# Fitting a minibinder to 5-formyltetrahydrofolate cyclo-ligase

A loop phenylalanine, met by side chains from two binder helices, is the landmark of this site on 5-formyltetrahydrofolate cyclo-ligase from Eubacteriales.

Target sequence: MDRKKEIRRQLLGLRERLGRQEWLERTEAVFQNTVSHPWFQEAEHIYCYVDFRGEAGTAAIMERAWELGKSVAVPRTRGEEMGFFYIRSLEETAPGNFGVREPDPERCETADGREGLMILPGSAFDLKGYRIGYGKGYYDRYMEAHPGLRTMALAFDFQVLEEIPHEPHDRRARVIVTDRRVITTAKKEMQDR

Starting minibinder, 63 residues: MSFETEDDELDEKFEEFVEKGRYREAAEVVERLAELAENANGNPFYYEQLKAWAAHLRKKAAQ

In silico complex, binder last:
Amino acid sequence: MDRKKEIRRQLLGLRERLGRQEWLERTEAVFQNTVSHPWFQEAEHIYCYVDFRGEAGTAAIMERAWELGKSVAVPRTRGEEMGFFYIRSLEETAPGNFGVREPDPERCETADGREGLMILPGSAFDLKGYRIGYGKGYYDRYMEAHPGLRTMALAFDFQVLEEIPHEPHDRRARVIVTDRRVITTAKKEMQDR
Amino acid sequence: MSFETEDDELDEKFEEFVEKGRYREAAEVVERLAELAENANGNPFYYEQLKAWAAHLRKKAAQ
């Protein structure tokens, strides 16, 4: 039995059972903690997930970014690859095969991933910044290929555990924003961004 | 615990259907998930996402 799979299932189940009012309240708190963070304020390029299946909502974050003149790029996956594409509104997205809204690669310009703030999802996190994603490793690979991006994970606070299992190659989020707090994960000799 | 086991089976079936281009069958799985979400009186935003997803898969199946 895979320990990561068990944790993922448990926490996704809790998240999916949030009622609409509680989801809105927690998402609003995540929004406030995100847009007030210096990394968000400083970034010219935001690489942001589009929320799906009870993830902390990101629409307000993207709207704020556009209001401030920042660019916003959202992910699209095909096979084992993930890329980010600039959008000017969420209307430039449509459901993909796995349900997450995705940009049209023929209409949207590819982001180069050289610098900016990546806002990433997950099913579980720990206080060191490790994540359990959704099983495909897209974000770990993208972060490895794009070390110039600062990394901020969004979660509801119940998704943050003391410690989770991880592999030697797993990447850490440097900041975790929840509906209750902002966690800055410890650096080891300044190797993570 | 049977609820968690049923979700695993549905998740595995769905991935197989999409990988093999069986989009109508993938849509049927998502439609069942939407039915369960509606009956559970859960987050209505999640229900709307599932409906949009199923419609997308149905459209692909018609191609």

That phenylalanine is the target's F98, and the binder's F14, V18 and W53 gather around it. Binder helix 3 also meets the target's D51–R53 loop and its helical residues E16, R20 and W23, while helix 1 reaches target R9.

However plausible, the structures and binding effects here are computed, not measured. Each round mutates the incumbent, the best binder so far.

## Round 1: D8->F and W53->F

Binder D8, in helix 1, forms a salt bridge with target R9. Binder W53, in helix 3, lies against target F52, N97, F98 and G99 and hydrogen-bonds to the N97 backbone.

The predicted outcome is a large loss of binding, so the starting design stays. The variant cannot be placed reliably on the target, leaving no contacts to explain the loss or assign it to either mutation.

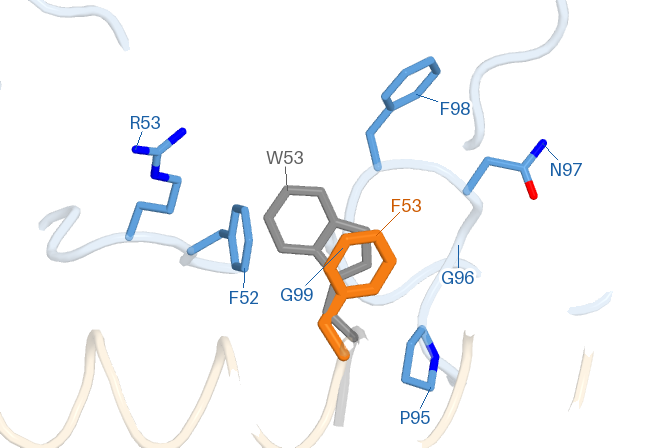
W53->F near target F52, N97, F98 and G99, with the old side chain gray, the new one orange and target residues blue. Here and below, any dashes link polar atoms that lie close in one sampled model; the text follows the consensus of the predictions, so the two can differ.

## Round 2: D8->F and A52->E

D8->F again replaces the partner of target R9, now alongside a mutation of helix 3's A52, which only grazes target P95.

In this variant, the binder's modelled hold is stronger, and both mutations carry forward. Binder F8 rests on target K5, while E52 meets target P95 and forms a salt bridge with R101. Binder F3 also gains contact with target E16. The new charge pair and the aromatic packing may both contribute.

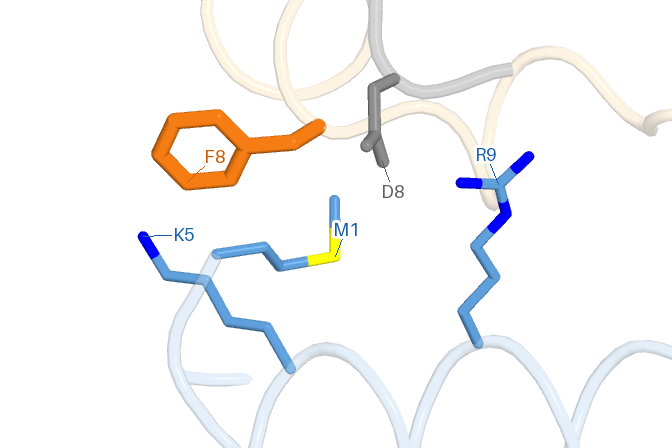
D8->F beside target M1, K5 and R9.

## Round 3: T5->V and W53->L

Binder T5, in helix 1, has no lasting target contact, whereas W53 spans target F52 and the F98 loop.

Carrying both mutations, the computed complex appears far less stable than the incumbent. Binder V5 skims target R9. L53 keeps target F98 and G99 but loses F52 and N97, and binder H56 loses its hydrogen bond to the target's P95 backbone. Leucine may cover this loop less well than a flat ring, though its effect is not isolated.

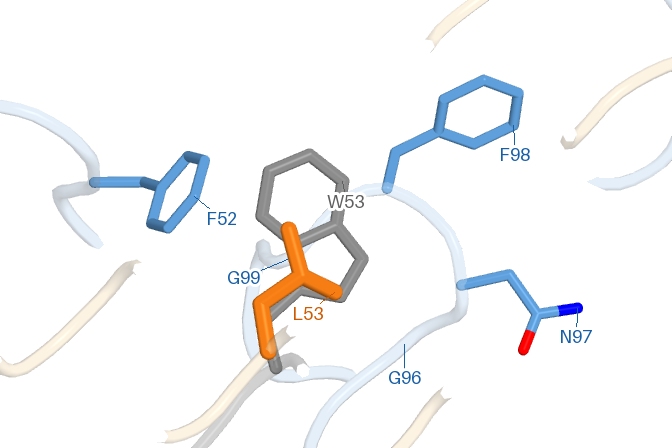
W53->L among target F52, G96, N97, F98 and G99.

## Round 4: D7->S and D11->F

Neither of these helix 1 aspartates touches the target steadily.

Under the two mutations, predicted affinity moves upward, giving a new incumbent. Binder S7 hydrogen-bonds to target E16, and F11 lies against target R53. Binder F3 adds target G13 and R17, and T5 bonds to target R9. A hydroxyl probably suits a neighbouring glutamate better than another acid does, and a ring can lie along arginine's flat end. Either could supply the gain.

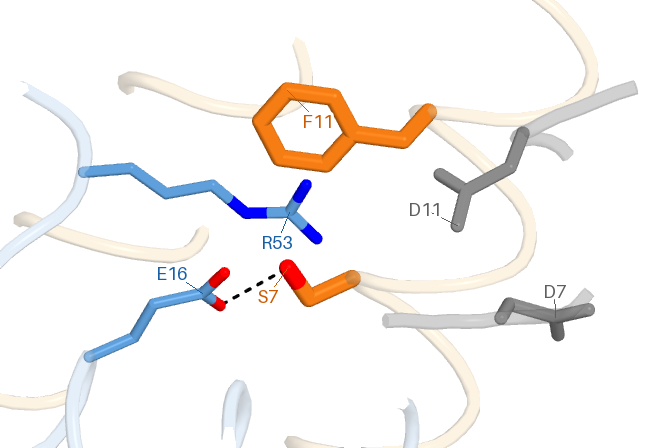
D7->S and D11->F with target E16 and R53, the old binder overlaid on the new pose.

## Round 5: E19->Y and N43->L

Binder E19, in helix 1, pairs with target K136. The binder's loop residue N43 touches target W23 and shares a backbone hydrogen bond with L18.

The variant is predicted to be a severely compromised binder and is dropped. Y19 contacts target F98 and K136 without the salt bridge, and L43 only brushes target E16 and L18. Binder F3 also loses its packing. A lost charge pair and a loosened loop are both plausible causes.

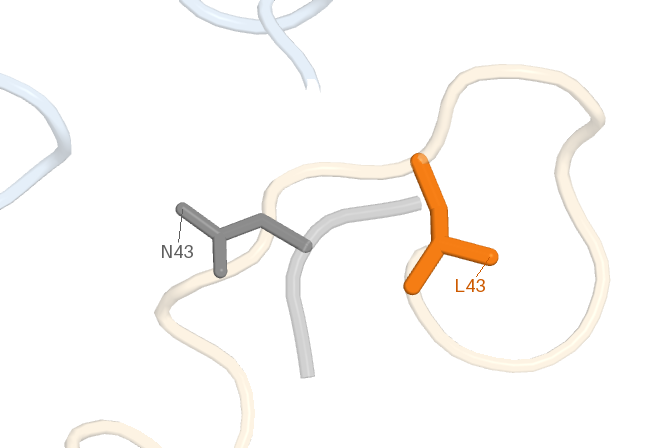
N43->L, with the old binder overlaid on the new pose and no target residue near enough to draw.

## Round 6: T5->V and H56->Y

Binder T5 now hydrogen-bonds to target R9. H56, in helix 3, rests on target P95 and bonds to its backbone and to N97.

The computed outcome is no real change in binding, and the incumbent stays. V5 leans on target R9, while Y56 covers target P95, G96 and N97 and retains the N97 bond. Added packing may offset the lost hydrogen bonds.

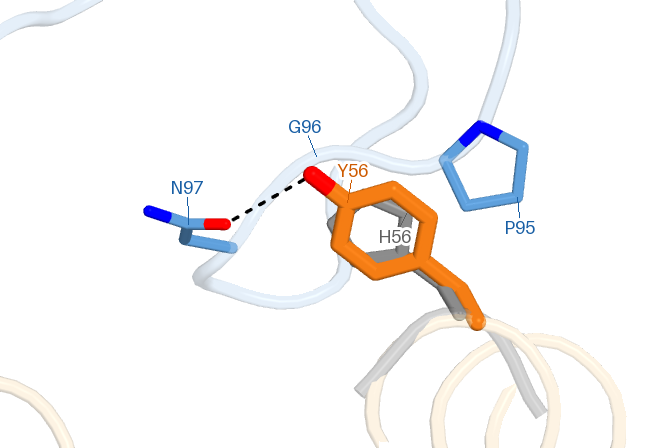
H56->Y beside target P95, G96 and N97.

## Round 7: S7->H, F11->W and H56->Q

Binder S7 bonds to target E16, F11 lies on target R53, and H56 engages target P95 and N97.

In the triple variant, the predicted hold is much weaker. H7 still bonds to target E16 and W11 reaches target F52 and R53, but Q56 touches target P95 without either hydrogen bond. Binder Q49 loses target F52 and its bond to the R53 backbone, perhaps crowded by the tryptophan. The three effects cannot be separated, and none of the mutations is kept.

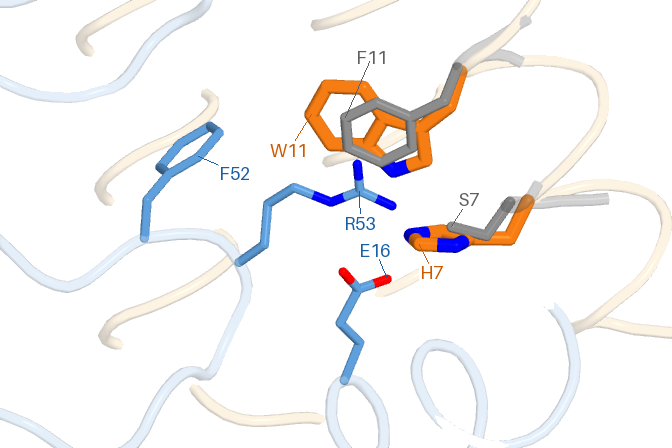
F11->W and S7->H near target E16, F52 and R53.

## Round 8: E12->N

Binder E12, in helix 1, forms a salt bridge with target K5.

With E12->N, the modelled complex appears less stable than the incumbent. N12 finds no steady partner. Asparagine is shorter than glutamate and uncharged, so this single mutation suggests that the bridge makes a useful contribution.

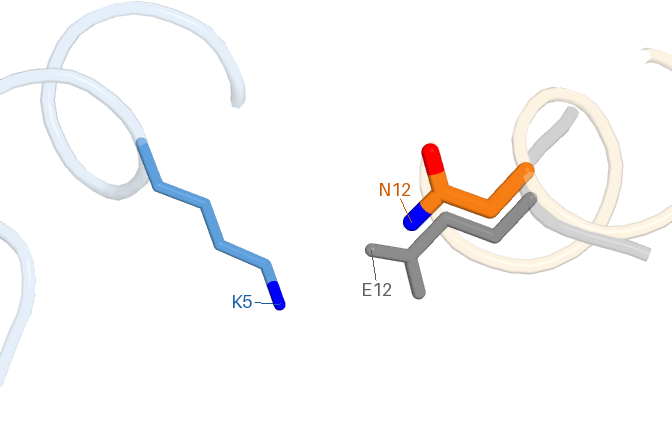
E12->N next to target K5.

## Round 9: E4->D, N41->G and K60->R

Binder E4, in helix 1, touches target G13 and pairs with R17. Loop residue N41 has no regular target partner, and helix 3's K60 leans on target N97.

Expected affinity falls sharply, and the set is discarded. D4 preserves both interactions, G41 grazes target G19, and R60 hydrogen-bonds to target N97. These contacts do not explain the loss. Aspartate's lower helix preference or glycine's flexibility might unsettle the binder itself.

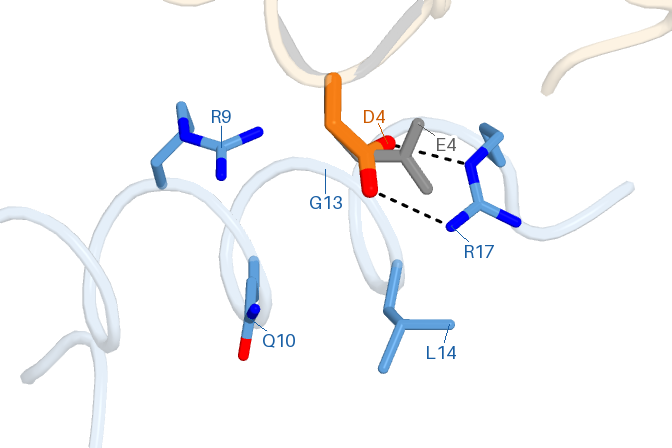
E4->D near target R9, G13 and R17.

## Round 10: Y46->E and H56->S

In binder helix 3, Y46 lies against target E16, F52 and R53, while H56 bonds to target P95 and N97.

The variant is modelled as a far poorer binder, with no dependable placement on the target. New contacts therefore cannot be read. Removing two rings, while putting an acid near target E16, could deprive helix 3 of much of its support.

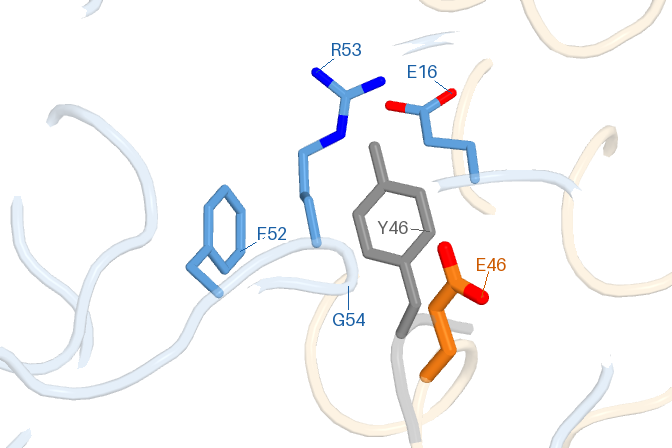
Y46->E with target E16, F52, R53 and G54.

## Round 11: Y23->F and P44->L

Binder Y23, in helix 2, hardly reaches target N97. P44, at the start of helix 3, sits against target R20.

The predicted result is a large loss of binding. F23 remains marginal, L44 has no steady contact, binder F45 loses target L24, and W53 stops packing against target N97. Proline often suits a helix's first turn and may help position this one, although the lost tyrosine hydroxyl could also matter.

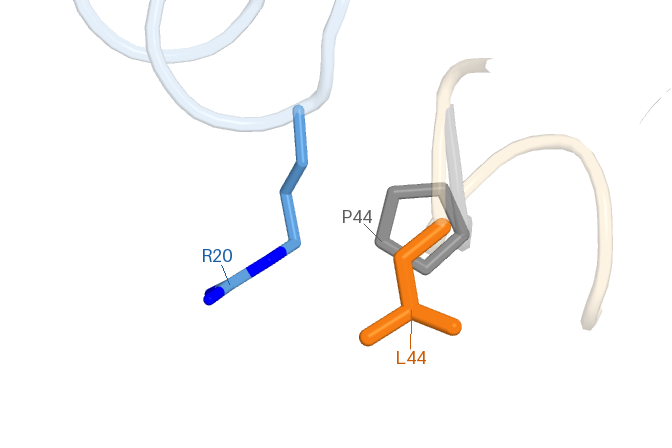
P44->L beside target R20.

## Round 12: T5->V and H56->N

Binder T5 still bonds to target R9, and H56 to target N97 and the P95 backbone.

Here the computed hold is weaker. V5 rests on target R9, N56 scarcely meets target P95, and binder K60 loses target N97. Round 6 had the same incumbent and the same valine, so the difference between these variants belongs to position 56. Asparagine probably lacks the reach and flat surface of tyrosine.

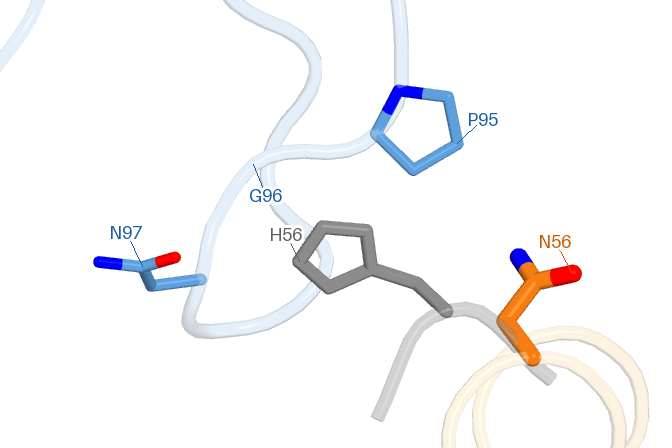
H56->N near target P95, G96 and N97.

## Round 13: A37->V

Binder A37, in helix 2, makes no sustained contact with the target.

Carrying A37->V, the predicted complex appears more stable and becomes the incumbent. V37 only brushes target E16, which explains little. Elsewhere, binder F11 gains target F52, E15 gains target F98, and N43 adds a backbone bond with target E16, although H56 loses its bond to target N97. The benefit may be indirect, through a small adjustment of the binder's helices.

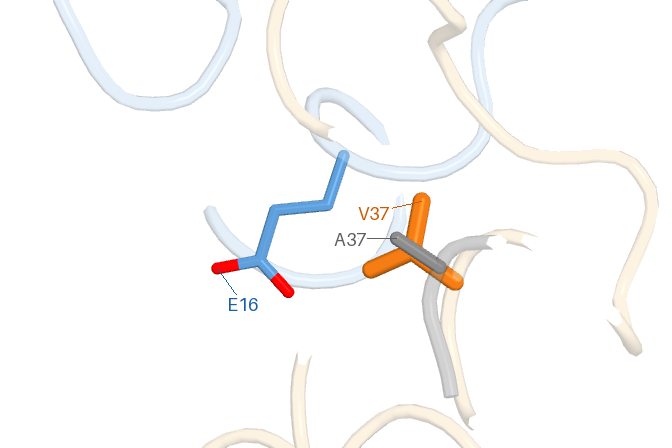
A37->V with target E16.

## Round 14: F3->G

Binder F3, early in helix 1, covers target G13, E16 and R17.

Under F3->G, modelled affinity drops steeply, so phenylalanine stays. G3 holds no contact, and distant interactions lapse, including binder N43's backbone bond with target L18. A ring probably fills the hollow over target G13, whereas glycine leaves it empty and may fray the helix.

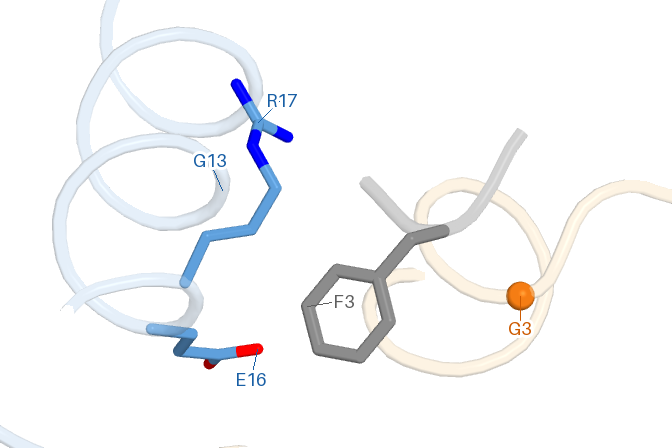
F3->G facing target G13, E16 and R17.

## Round 15: T5->E

This mutation replaces the binder threonine that hydrogen-bonds to target R9.

The variant is predicted to behave like the incumbent, which is retained. E5 lies along target R9 without forming a salt bridge, a reminder that nearby opposite charges need not pair. Together with round 6, this suggests a tolerant position.

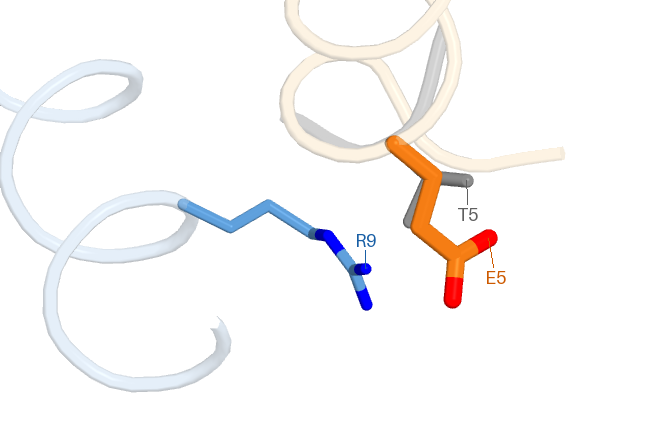
T5->E beside target R9.

## Round 16: Q49->V and H56->Y

Binder Q49, in helix 3, bonds to the backbone of target D51 and R53 and touches F52. H56 now simply rests on target P95.

The computed outcome is a large loss of binding. V49 merely grazes target G99, and binder Y46 loses target F52. Y56 covers target P95 and G96 and bonds to N97. Since tyrosine was tolerated in round 6, the likelier cause is valine, whose side chain cannot make glutamine's hydrogen bonds.

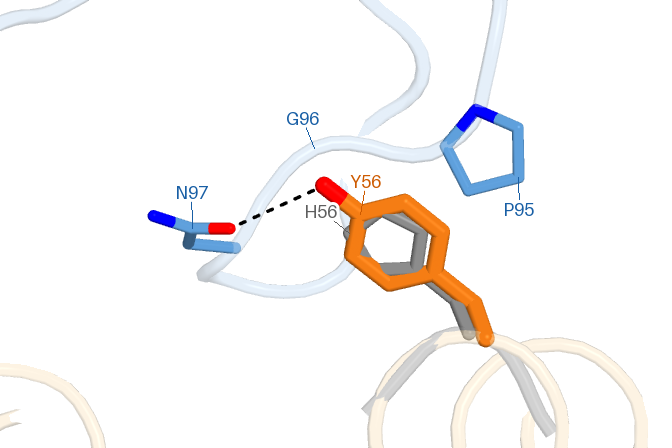
H56->Y alongside target P95, G96 and N97.

## Round 17: F3->Y, W53->F and H56->Y

Binder F3 covers target G13, E16 and R17, and H56 touches target P95. W53 spans target F52 and the F98 loop, bonding to the G96 and N97 backbones.

In this variant the predicted hold is stronger, and all three mutations are kept. Y3 retains its packing and adds a hydrogen bond to target E16. F53 keeps target N97, F98 and G99 but gives up F52 and the backbone bonds, while Y56 meets target P95 and bonds to N97. The new bonds may compensate for the smaller ring. W53->F was also part of round 1's loss, so its effect may depend on its surroundings.

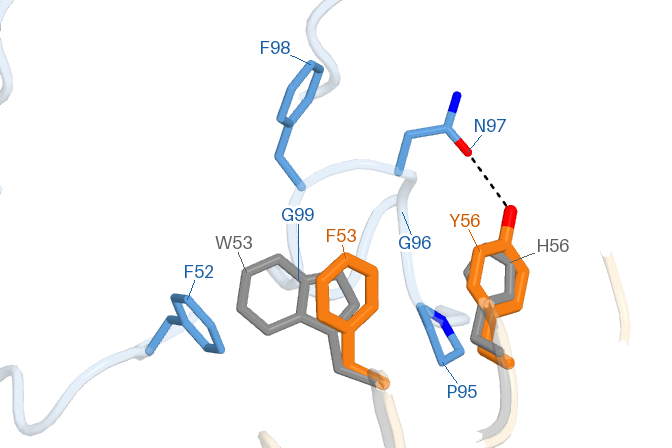
W53->F and H56->Y with target F52 and P95 through G99.

## Round 18: F8->L and V37->F

Binder F8 now lies across target K5, R8 and R9, while V37 has no steady target contact.

Carrying these mutations, the modelled complex appears far less stable than the incumbent. L8 keeps target K5 and R9 but misses R8. F37 presses on target E16, and binder Y3 loses its packing there. Reduced coverage at position 8, crowding from position 37, or both could be responsible.

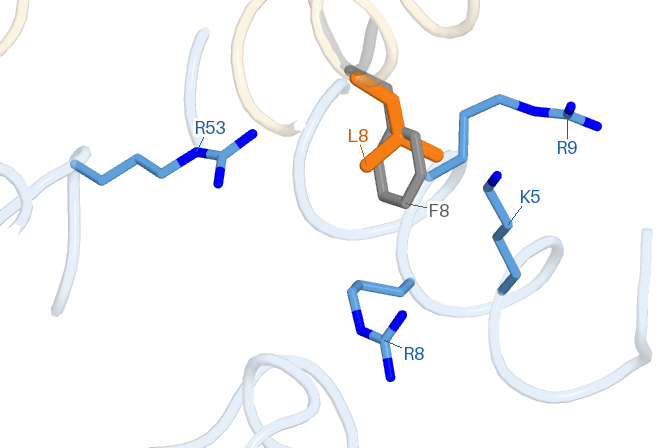
F8->L among target K5, R8, R9 and R53.

## The best design and what the target favors

The round 17 variant ranks highest, with predicted binding far better than the start. It carries F3->Y, D7->S, D8->F, D11->F, A37->V, A52->E, W53->F and H56->Y.

Final sequence: MSYETESFELFEKFEEFVEKGRYREAAEVVERLAELVENANGNPFYYEQLKEFAAYLRKKAAQ

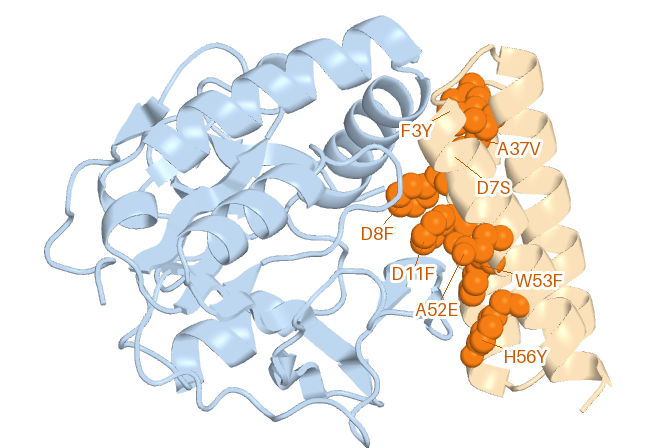
The whole final complex, with the target pale blue, the binder pale orange and side chains that differ from the start as orange spheres.

Along binder helix 1, the predictions favor aromatic rings at positions 3, 8 and 11, lying against the target's long charged side chains, and serine at 7 facing target E16. They favor glutamates at binder positions 4, 12, 19 and 52, opposite target R17, K5, K136 and R101.

In the binder's middle, they favor valine at 37 and keeping N43, P44, Y46 and Q49, whose amide bonds to the target backbone. Around target F98, the favored design retains binder F14 and V18, with an aromatic ring at 53 and a hydrogen-bonding ring at 56. Position 5 appears permissive.

The clearest things to avoid are glycine at binder position 3 and asparagine at 12 or 56. The predictions also lean against leucine at 8, 43, 44 or 53, a bulky ring at 37, an acid at 46 and valine at 49, though each was tried only alongside another mutation.